# Nanobody substitutions against RlmCD

The target was the 23S rRNA (uracil-C(5))-methyltransferase RlmCD from the Terrabacteria group.

Target sequence, possibly a single domain: MARQGLRPDVVVLDPPRRGCAREALDAVIAMKAPRLVYVSCEPGTLARDLRYLAIRGYQVREVQPVDMFPWTHHVESIVLMTNSGLKGK

Starting nanobody, numbered sequentially along the chain: EVQLVESGGGLVQAGESLRLSCAASGSTDLLLIMGWYRQPPGKQREGVAAILITGRTHYAESVKGRFAISKANAKNTVYLQMNSLRPEDTAVYYCKVRQIGRSYWGQGTQVTVSS

This is the structural model for those sequences.
């Protein structure tokens, strides 16, 4: 029996400091999720990967620093991206 | 809207353990960060531990190795296991949950560690 709903509502990305491999980004894009949540500890690879996702229609909506300990350390950032052309209508 | 219900606080002796729980209910879509803060007597509120939507955890240096944060996604509940408690851990502990654009705080639960 074929299943509908292989397109998730959201995909969560949590790559290492090197960021996502191009193939991993392509696979995520192919899932056609309307929302992506990208968790990053490395601004350079975050910026690179976000640019790649942007040319594929994903716009940044929110950047949320993980600011639990503001006096001591760099914090991770959680980025919400959406592709409004992929909302199911 | 998200409602948070904390439990598990109390009075214990140094070296003992407690487990705090925080159950989130309501509109629980995309809980990005769930965590615990504490306010010791006469001091500012400070971060203790957090667990991200990915399951990755972060801890204050003063609690690493003694405290463990975890969550049960099916229950939208975050836990703080506090082992080897010290008098310095005495504080009101607050649950905090971060969604897109909004944070929610629990009412706090008192933890008192006597020597």
């Amino acid at each position: 029996m074929a299943r509908q709903g292989l397109r998730p509502d959201v995909v969560v990305l949590d790559p290492p400091r090197r960021g996502c491999a191009r193939e991993a980004l392509d696979a995520v894009i192919a899932m056609k999720a309307p929302r992506l949540v990208y968790v990053s500890c490395e601004p350079g690879t975050l910026a690179r990967d976000l640019r790649y996702l942007a040319i594929r229609g994903y716009q940044v909506r929110e950047v949320q620093p993980v600011d639990m300990f503001p006096w001591t350390h760099h914090v991770e950032s959680i980025v919400l991206m959406t592709n409004s052309g992929l909302k199911g209508k | 809207e998200v409602q948070l219900v904390e439990s598990g606080g109390g009075l214990v002796q140094a070296g003992e353990s407690l487990r705090l729980s925080c159950a989130a209910s309501g509109s629980t879509d995309l809980l990005l960060i769930m965590g615990w803060y504490r306010q010791p007597p006469g001091k500012q509120r400070e971060g203790v531990a957090a667990i991200l939507i990915t399951g990755r955890t972060h801890y204050a240096e003063s609690v690493k190795g003694r405290f463990a944060i975890s969550k049960a996604n099916a229950k939208n509940t975050v836990y703080l296991q506090m082992n080897s408690l010290r008098p310095e851990d005495t504080a009101v502990y607050y649950c905090k949950v971060r969604q897109i654009g909004r944070s929610y705080w629990g009412q706090g639960t008192q933890v008192t560690v006597s020597s």

All structures and outcomes here were computed, and none was confirmed by experiment.

Round 1. Leu30Glu + His58Tyr + Tyr59Arg ranked far worse than the starting design, which remained the baseline. In CDR1, Leu30 had packed against target Val10 and Arg35. In CDR2, His58 had hydrogen-bonded to target Glu76, and Tyr59 had grazed target Phe69. The variant could not be placed reliably on the target. A charge replacing the hydrophobic Leu30 may have been costly, but the three effects could not be separated.

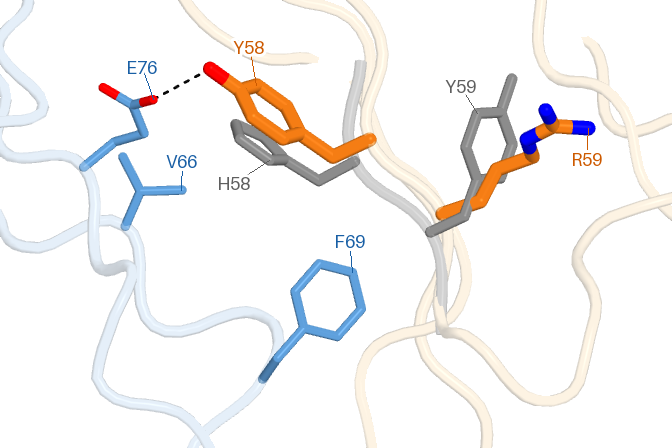
His58Tyr and Tyr59Arg near target Val66, Phe69 and Glu76, with old side chains in gray, new ones in orange and target residues in blue. Only one of the repeated predictions is pictured each time, with dashes for its possible hydrogen bonds; the text goes by what most predictions agree on, which may be fewer bonds.

Round 2. Gly35Leu, in CDR1, decreased predicted affinity. The glycine had made no consistent contact, and the leucine only brushed target Phe69. Meanwhile, binder Tyr37, Leu52 and Arg56 lost their packing against target Met68, Val66 and Glu76, respectively. The added bulk probably disturbed the fit of its neighbors.

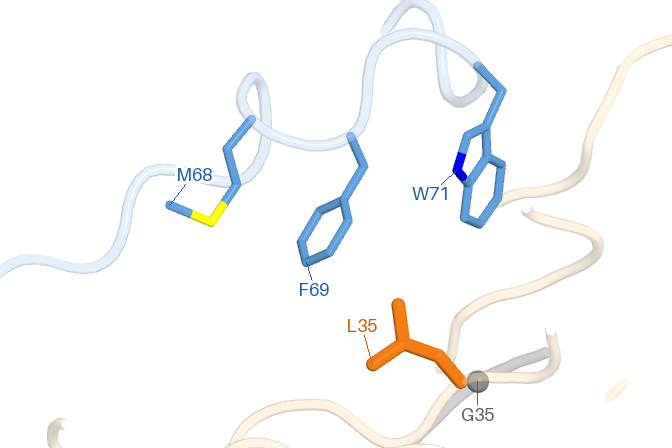
Gly35Leu beside target Met68, Phe69 and Trp71.

Round 3. Asp29Trp + Thr54His + Ile100Tyr came out behind in the prediction. Trp29 gave up the CDR1 salt bridge to target Arg35 for a glancing contact with Arg7, while His54 in CDR2 still packed on target Asp14 and Val39. In CDR3, Tyr100 kept target Leu80 and added Arg61 and Glu62, and the Gly101 backbone gained a hydrogen bond to that glutamate. Binder Leu30 moved from target Val10 to Leu80. The new contacts apparently did not offset the losses.

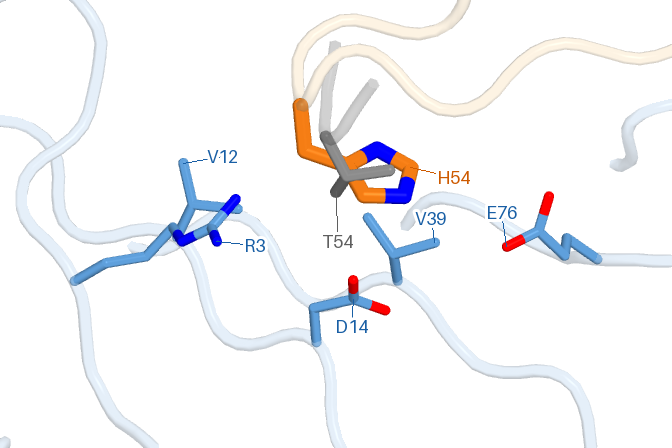
Thr54His with target Val12, Asp14, Val39 and Glu76.

Round 4. With Leu52Ile in CDR2, predicted affinity increased, and the variant became the baseline. Leucine had packed on target Val66, whereas isoleucine reached Ile78 as well. The two side chains have the same size and are similarly hydrophobic, so the gain probably came from shape, with branching nearer the backbone suiting this nonpolar surface.

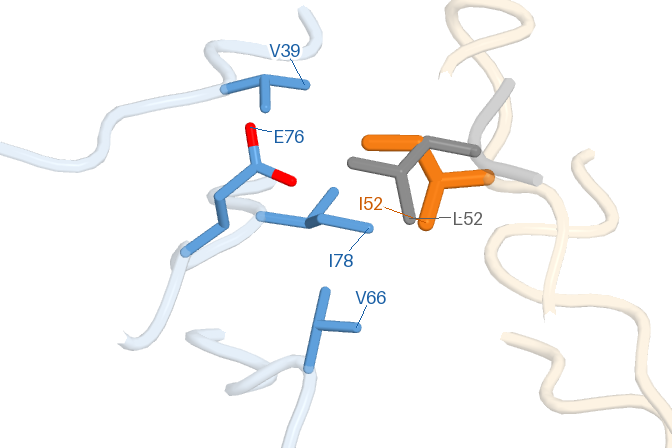
Leu52Ile among target Val39, Val66, Glu76 and Ile78.

Round 5. Ile53Glu ranked far worse. In the baseline, this CDR2 isoleucine lay lightly against target Val12, Val37 and Val39; glutamate only skimmed Val12, and the nanobody shifted. Binder Leu32 gained contact with target Val37, and binder Ile33 and Tyr37 made new contacts with Met68. However, binder Leu30, Ile52 and Thr54 lost their packing on target Arg35, Val66 and Val39, respectively. Valines offer a carboxylate no partner, which could explain why so light a contact mattered so much.

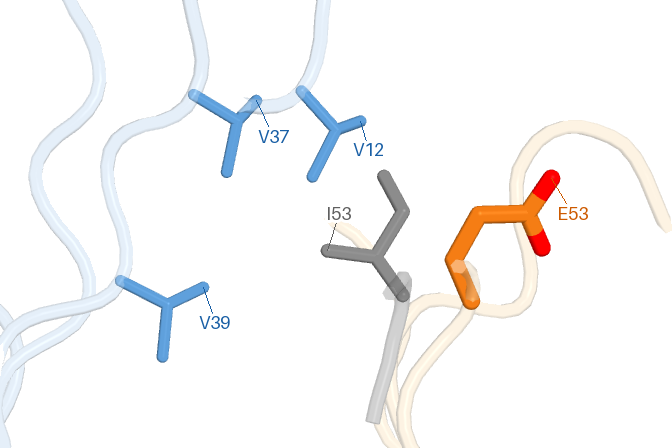
Ile53Glu facing target Val12, Val37 and Val39.

Round 6. Predicted affinity decreased with Arg56Ser + Gly101Thr. Arg56 in CDR2 had formed salt bridges with target Asp14 and Glu76, but the short, neutral serine hardly reached Glu76. In CDR3, the Gly101 backbone had hydrogen-bonded to target Glu62, which threonine merely brushed. Each substitution removed polar bonding to an acidic residue, so either could have contributed.

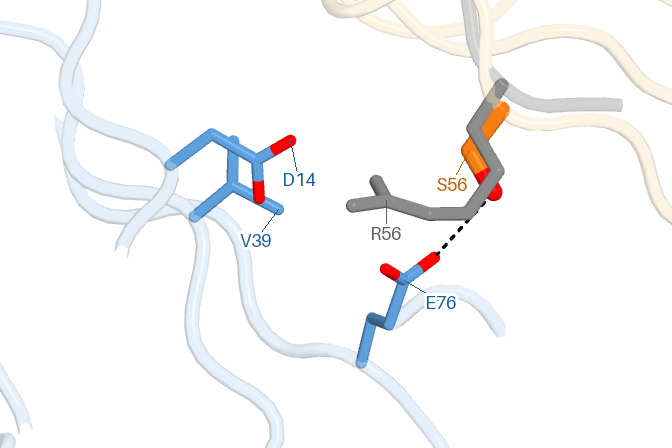
Arg56Ser with target Asp14, Val39 and Glu76.

Round 7. Leu30Phe + Gly101Asp ranked worse than the baseline. Phe30 kept the CDR1 packing on target Val10 and Arg35, but neighboring Asp29 lost its salt bridge to that arginine. Asp101 in CDR3 no longer held the backbone hydrogen bond to target Glu62 or any other lasting contact. Repulsion between the carboxylates was plausible, although the ring could also have been responsible.

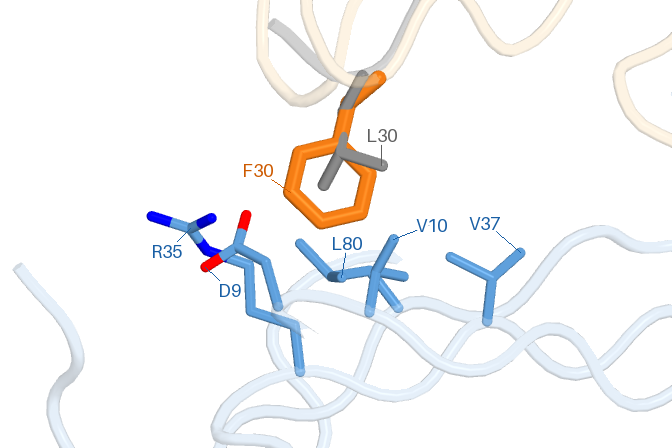
Leu30Phe near target Asp9, Val10, Arg35, Val37 and Leu80.

Round 8. His58Tyr alone left predicted affinity about the same and was not retained. Both CDR2 side chains packed against target Glu76 and hydrogen-bonded to it, while tyrosine exchanged contact with target Phe69 for Val66. Either polar ring seemed adequate, making this substitution unlikely to be the sole cause of the decline in round 1.

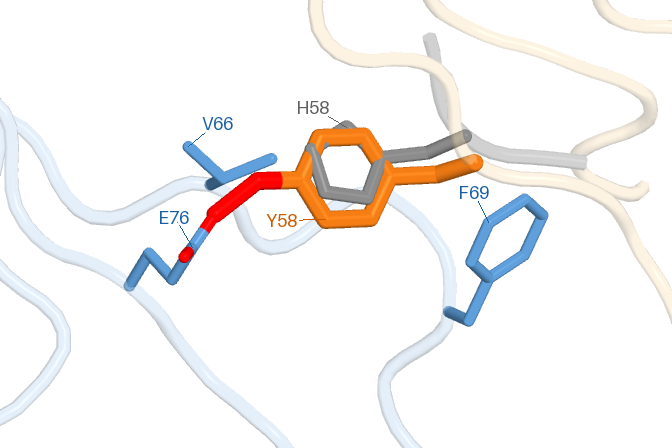
His58Tyr beside target Val66, Phe69 and Glu76.

Round 9. Leu32Val + His58Tyr came out roughly level in the prediction, and the baseline stood. Valine in CDR1 packed on target Ile78 as leucine had. Tyr58 again hydrogen-bonded to target Glu76, with its packing moved from Phe69 and Glu76 to Val66. A shorter aliphatic side chain appeared sufficient at position 32.

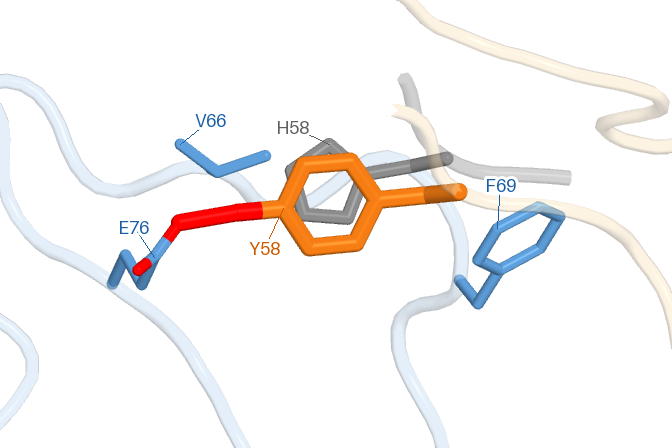
His58Tyr with target Val66, Phe69 and Glu76.

Round 10. On its own, Leu30Phe ranked worse. The ring kept leucine's contacts with target Val10 and Arg35 and added Val37, so the contacts did not explain the decline. This CDR1 site may accommodate a flexible aliphatic side chain better than a rigid ring. The result also suggested that Asp101 need not have caused the whole loss in round 7.

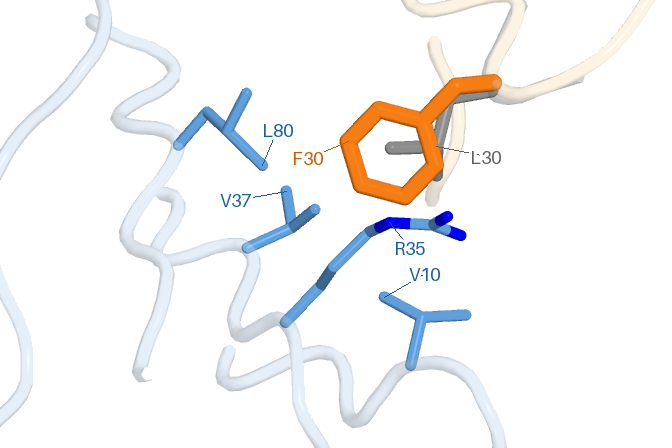
Leu30Phe against target Val10, Arg35, Val37 and Leu80.

Round 11. Thr54Asp + Arg56Pro + Arg98Ile came out far behind in the prediction, with no dependable binding arrangement. In CDR2, Thr54 had packed on target Asp14 and Val39, and Arg56 had paired with Asp14 and Glu76. In CDR3, Arg98 had formed a salt bridge with target Glu62, besides packing on and hydrogen-bonding to Gln64. Removing both positive charges while adding a negative one probably suited this acidic surface poorly, and proline may also have distorted the loop.

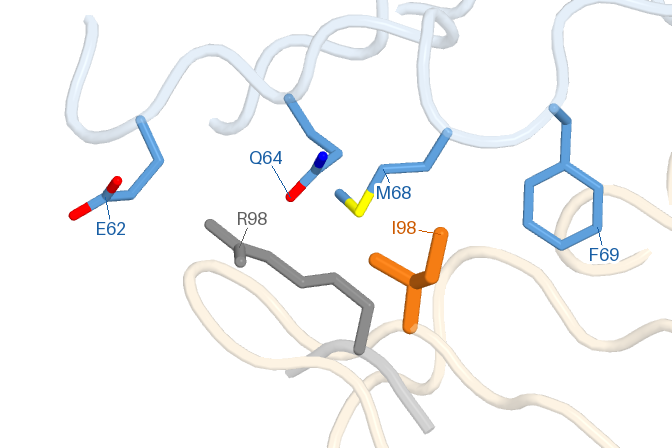
Arg98Ile near target Glu62, Gln64, Met68 and Phe69.

Round 12. Asp29Glu + Ile33Met + Arg56Lys lowered predicted affinity despite preserving every charge. In CDR1, Glu29 maintained the salt bridge to target Arg35, but Met33 kept only Val66 of isoleucine's contacts with target Val66 and Ile78. In CDR2, Lys56 paired with target Glu76 and lost Asp14. Arginine's broad guanidinium group may span these acids better than lysine's amine, although the lost packing at position 33 could have mattered as much.

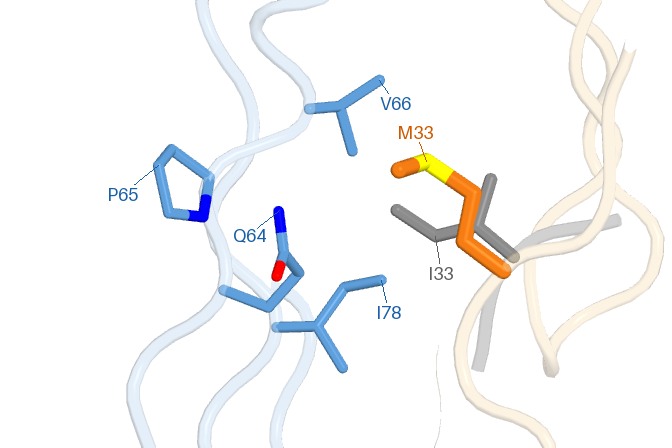
Ile33Met beside target Gln64, Pro65, Val66 and Ile78.

Round 13. Tyr59Val ranked about the same, so the baseline was kept. Tyrosine and valine alike made only marginal contact with target Phe69. This CDR2 position seemed to lie at the edge of the interface, where the ring and hydroxyl contributed little.

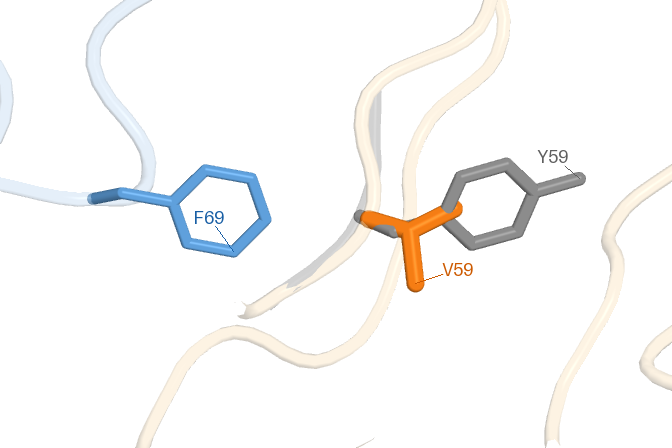
Tyr59Val near target Phe69.

Round 14. Predicted affinity decreased sharply with Arg56Phe + Gly101Ile, and the model gave no trustworthy placement. Phenylalanine could not supply the CDR2 salt bridges to target Asp14 and Glu76. Isoleucine added bulk in CDR3 where the glycine backbone had hydrogen-bonded to target Glu62. As in round 6, the pairing left each substitution's share unknown.

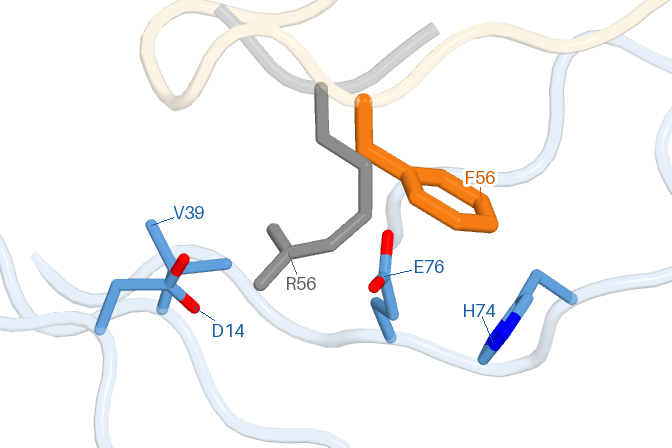
Arg56Phe with target Asp14, Val39, His74 and Glu76.

Round 15. Leu31Phe + Thr54Val + Arg98Lys came out ahead in the prediction and was carried forward as the baseline. Position 31 in CDR1 made no consistent target contact before or after. Val54 in CDR2 packed on target Asp14 and Val39, as threonine had. Lys98 in CDR3 kept the salt bridge to target Glu62 and the packing on Gln64, but lost the hydrogen bond to the latter. A methyl in place of threonine's hydroxyl may have suited target Val39, but no new contact explained the gain, and no substitution could be credited individually.

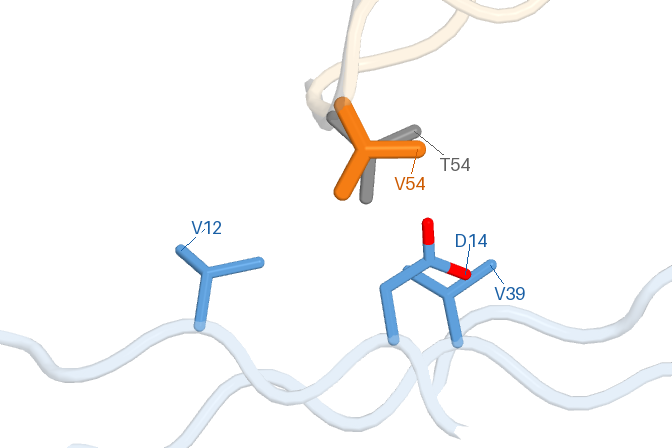
Thr54Val beside target Val12, Asp14 and Val39.

Round 16. Leu30Gly + Ile52Leu + Val54Ile ranked far worse than the new baseline. Glycine removed the CDR1 packing on target Val10, and binder Asp29 lost its salt bridge to target Arg35. In CDR2, returning to Leu52 gave up the target Ile78 contact gained in round 4, while Ile54 kept Asp14 and Val39. Weakening both loops together was a likely reason for the size of the decline.

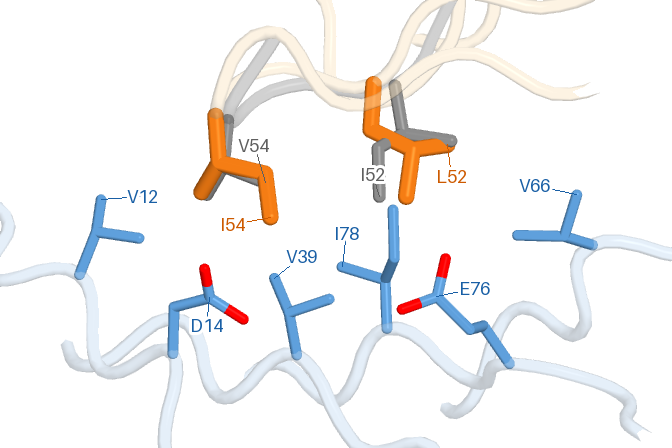
Ile52Leu and Val54Ile among target Val12, Asp14, Val39, Val66, Glu76 and Ile78.

Round 17. Leu32Ile + Gly35Ser, both in CDR1, made little difference to predicted affinity and was not adopted. Ile32 preserved the packing on target Ile78, and Ser35 packed on target Met68, which glycine had only grazed. Set against the leucine of round 2, serine suggested that position 35 had room for a small side chain, though the extra contact brought no evident benefit.

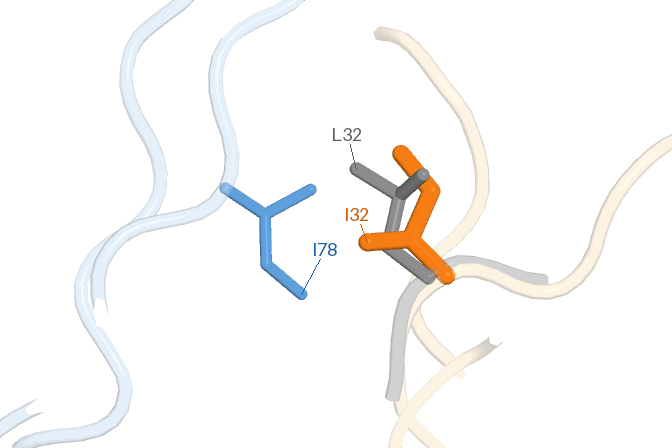
Leu32Ile against target Ile78.

Round 18. Arg56Ile came out behind in the prediction. Isoleucine still packed on target Glu76, but the CDR2 salt bridges to Asp14 and Glu76 were gone. Binder Ile52 and His58 gained packing on target Glu76 and Val75, respectively, without making up the difference. As a single substitution, this gave the clearest evidence that arginine mattered here, probably through its charge and reach.

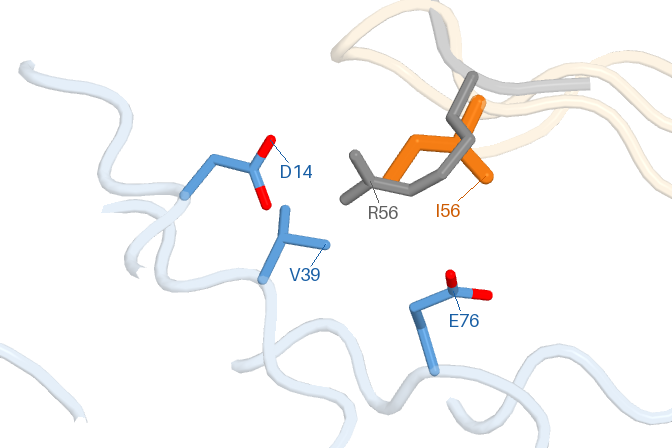
Arg56Ile facing target Asp14, Val39 and Glu76.

Round 19. Tyr59Leu + Ile100Pro ranked better and became the baseline. Leu59 in CDR2 only brushed target Phe69, like the tyrosine before it, and Pro100 in CDR3 packed on target Leu80 as isoleucine had. The contacts therefore offered no explanation. Proline may have stiffened the loop in a favorable shape, an idea consistent with the indifference of position 59 in round 13, but neither substitution was tested alone.

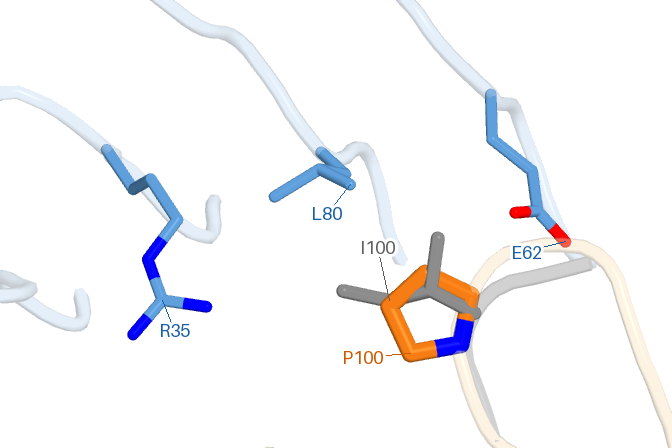
Ile100Pro near target Arg35, Glu62 and Leu80.

The round 19 design was the best overall. It carried Leu31Phe + Leu52Ile + Thr54Val + Tyr59Leu + Arg98Lys + Ile100Pro, ranked far better than the start and had a confidently predicted interface.

Final sequence: EVQLVESGGGLVQAGESLRLSCAASGSTDLFLIMGWYRQPPGKQREGVAAIIIVGRTHLAESVKGRFAISKANAKNTVYLQMNSLRPEDTAVYYCKVKQPGRSYWGQGTQVTVSS

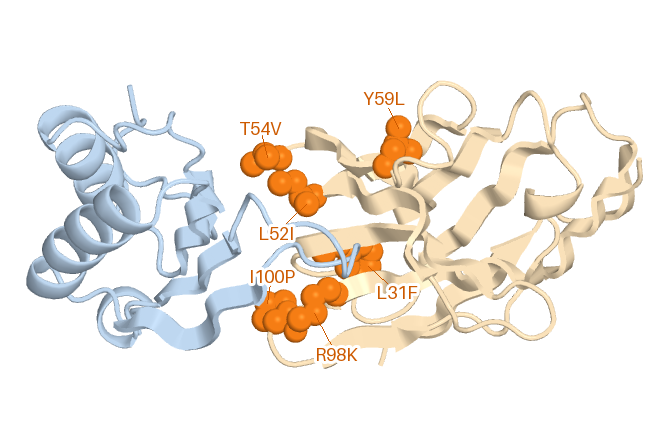
The whole final complex, with the target in pale blue, the binder in pale orange and side chains that differ from the start as orange spheres.

Against this target, the predictions favored aliphatic side chains over the hydrophobic strands. In the final model, binder Leu30 packed on target Val10 and Arg35, Leu32 on Ile78, Ile33 and Ile52 on Val66 and Ile78, Ile53 on Val37, and Pro100 on Leu80. Binder Val54 lay against target Asp14, while framework Tyr37 and Ala50 met target Met68 and Ala60 met Phe69. Isoleucine at position 52 was the only improvement traced to a single substitution.

Around this core, the predictions favored complementary polar groups: Arg56 for target Asp14 and Glu76, a hydrogen-bonding histidine or tyrosine at 58 for Glu76, and a positive charge at 98 for Glu62. The better designs also kept Gly101, whose backbone bonded to target Glu62, and Asp29, which paired with target Arg35 despite lying near the like-charged Asp9. Binder position 32 tolerated other branched aliphatic residues, and 59 accepted valine or leucine.

The predictions argued against glutamate at binder position 53, a bulky leucine at 35, phenylalanine at 30 and replacement of Arg56. Removing the side chain at 30, placing an acid at 30 or 54, and replacing Gly101 also looked unfavorable, though these were tested only in combinations.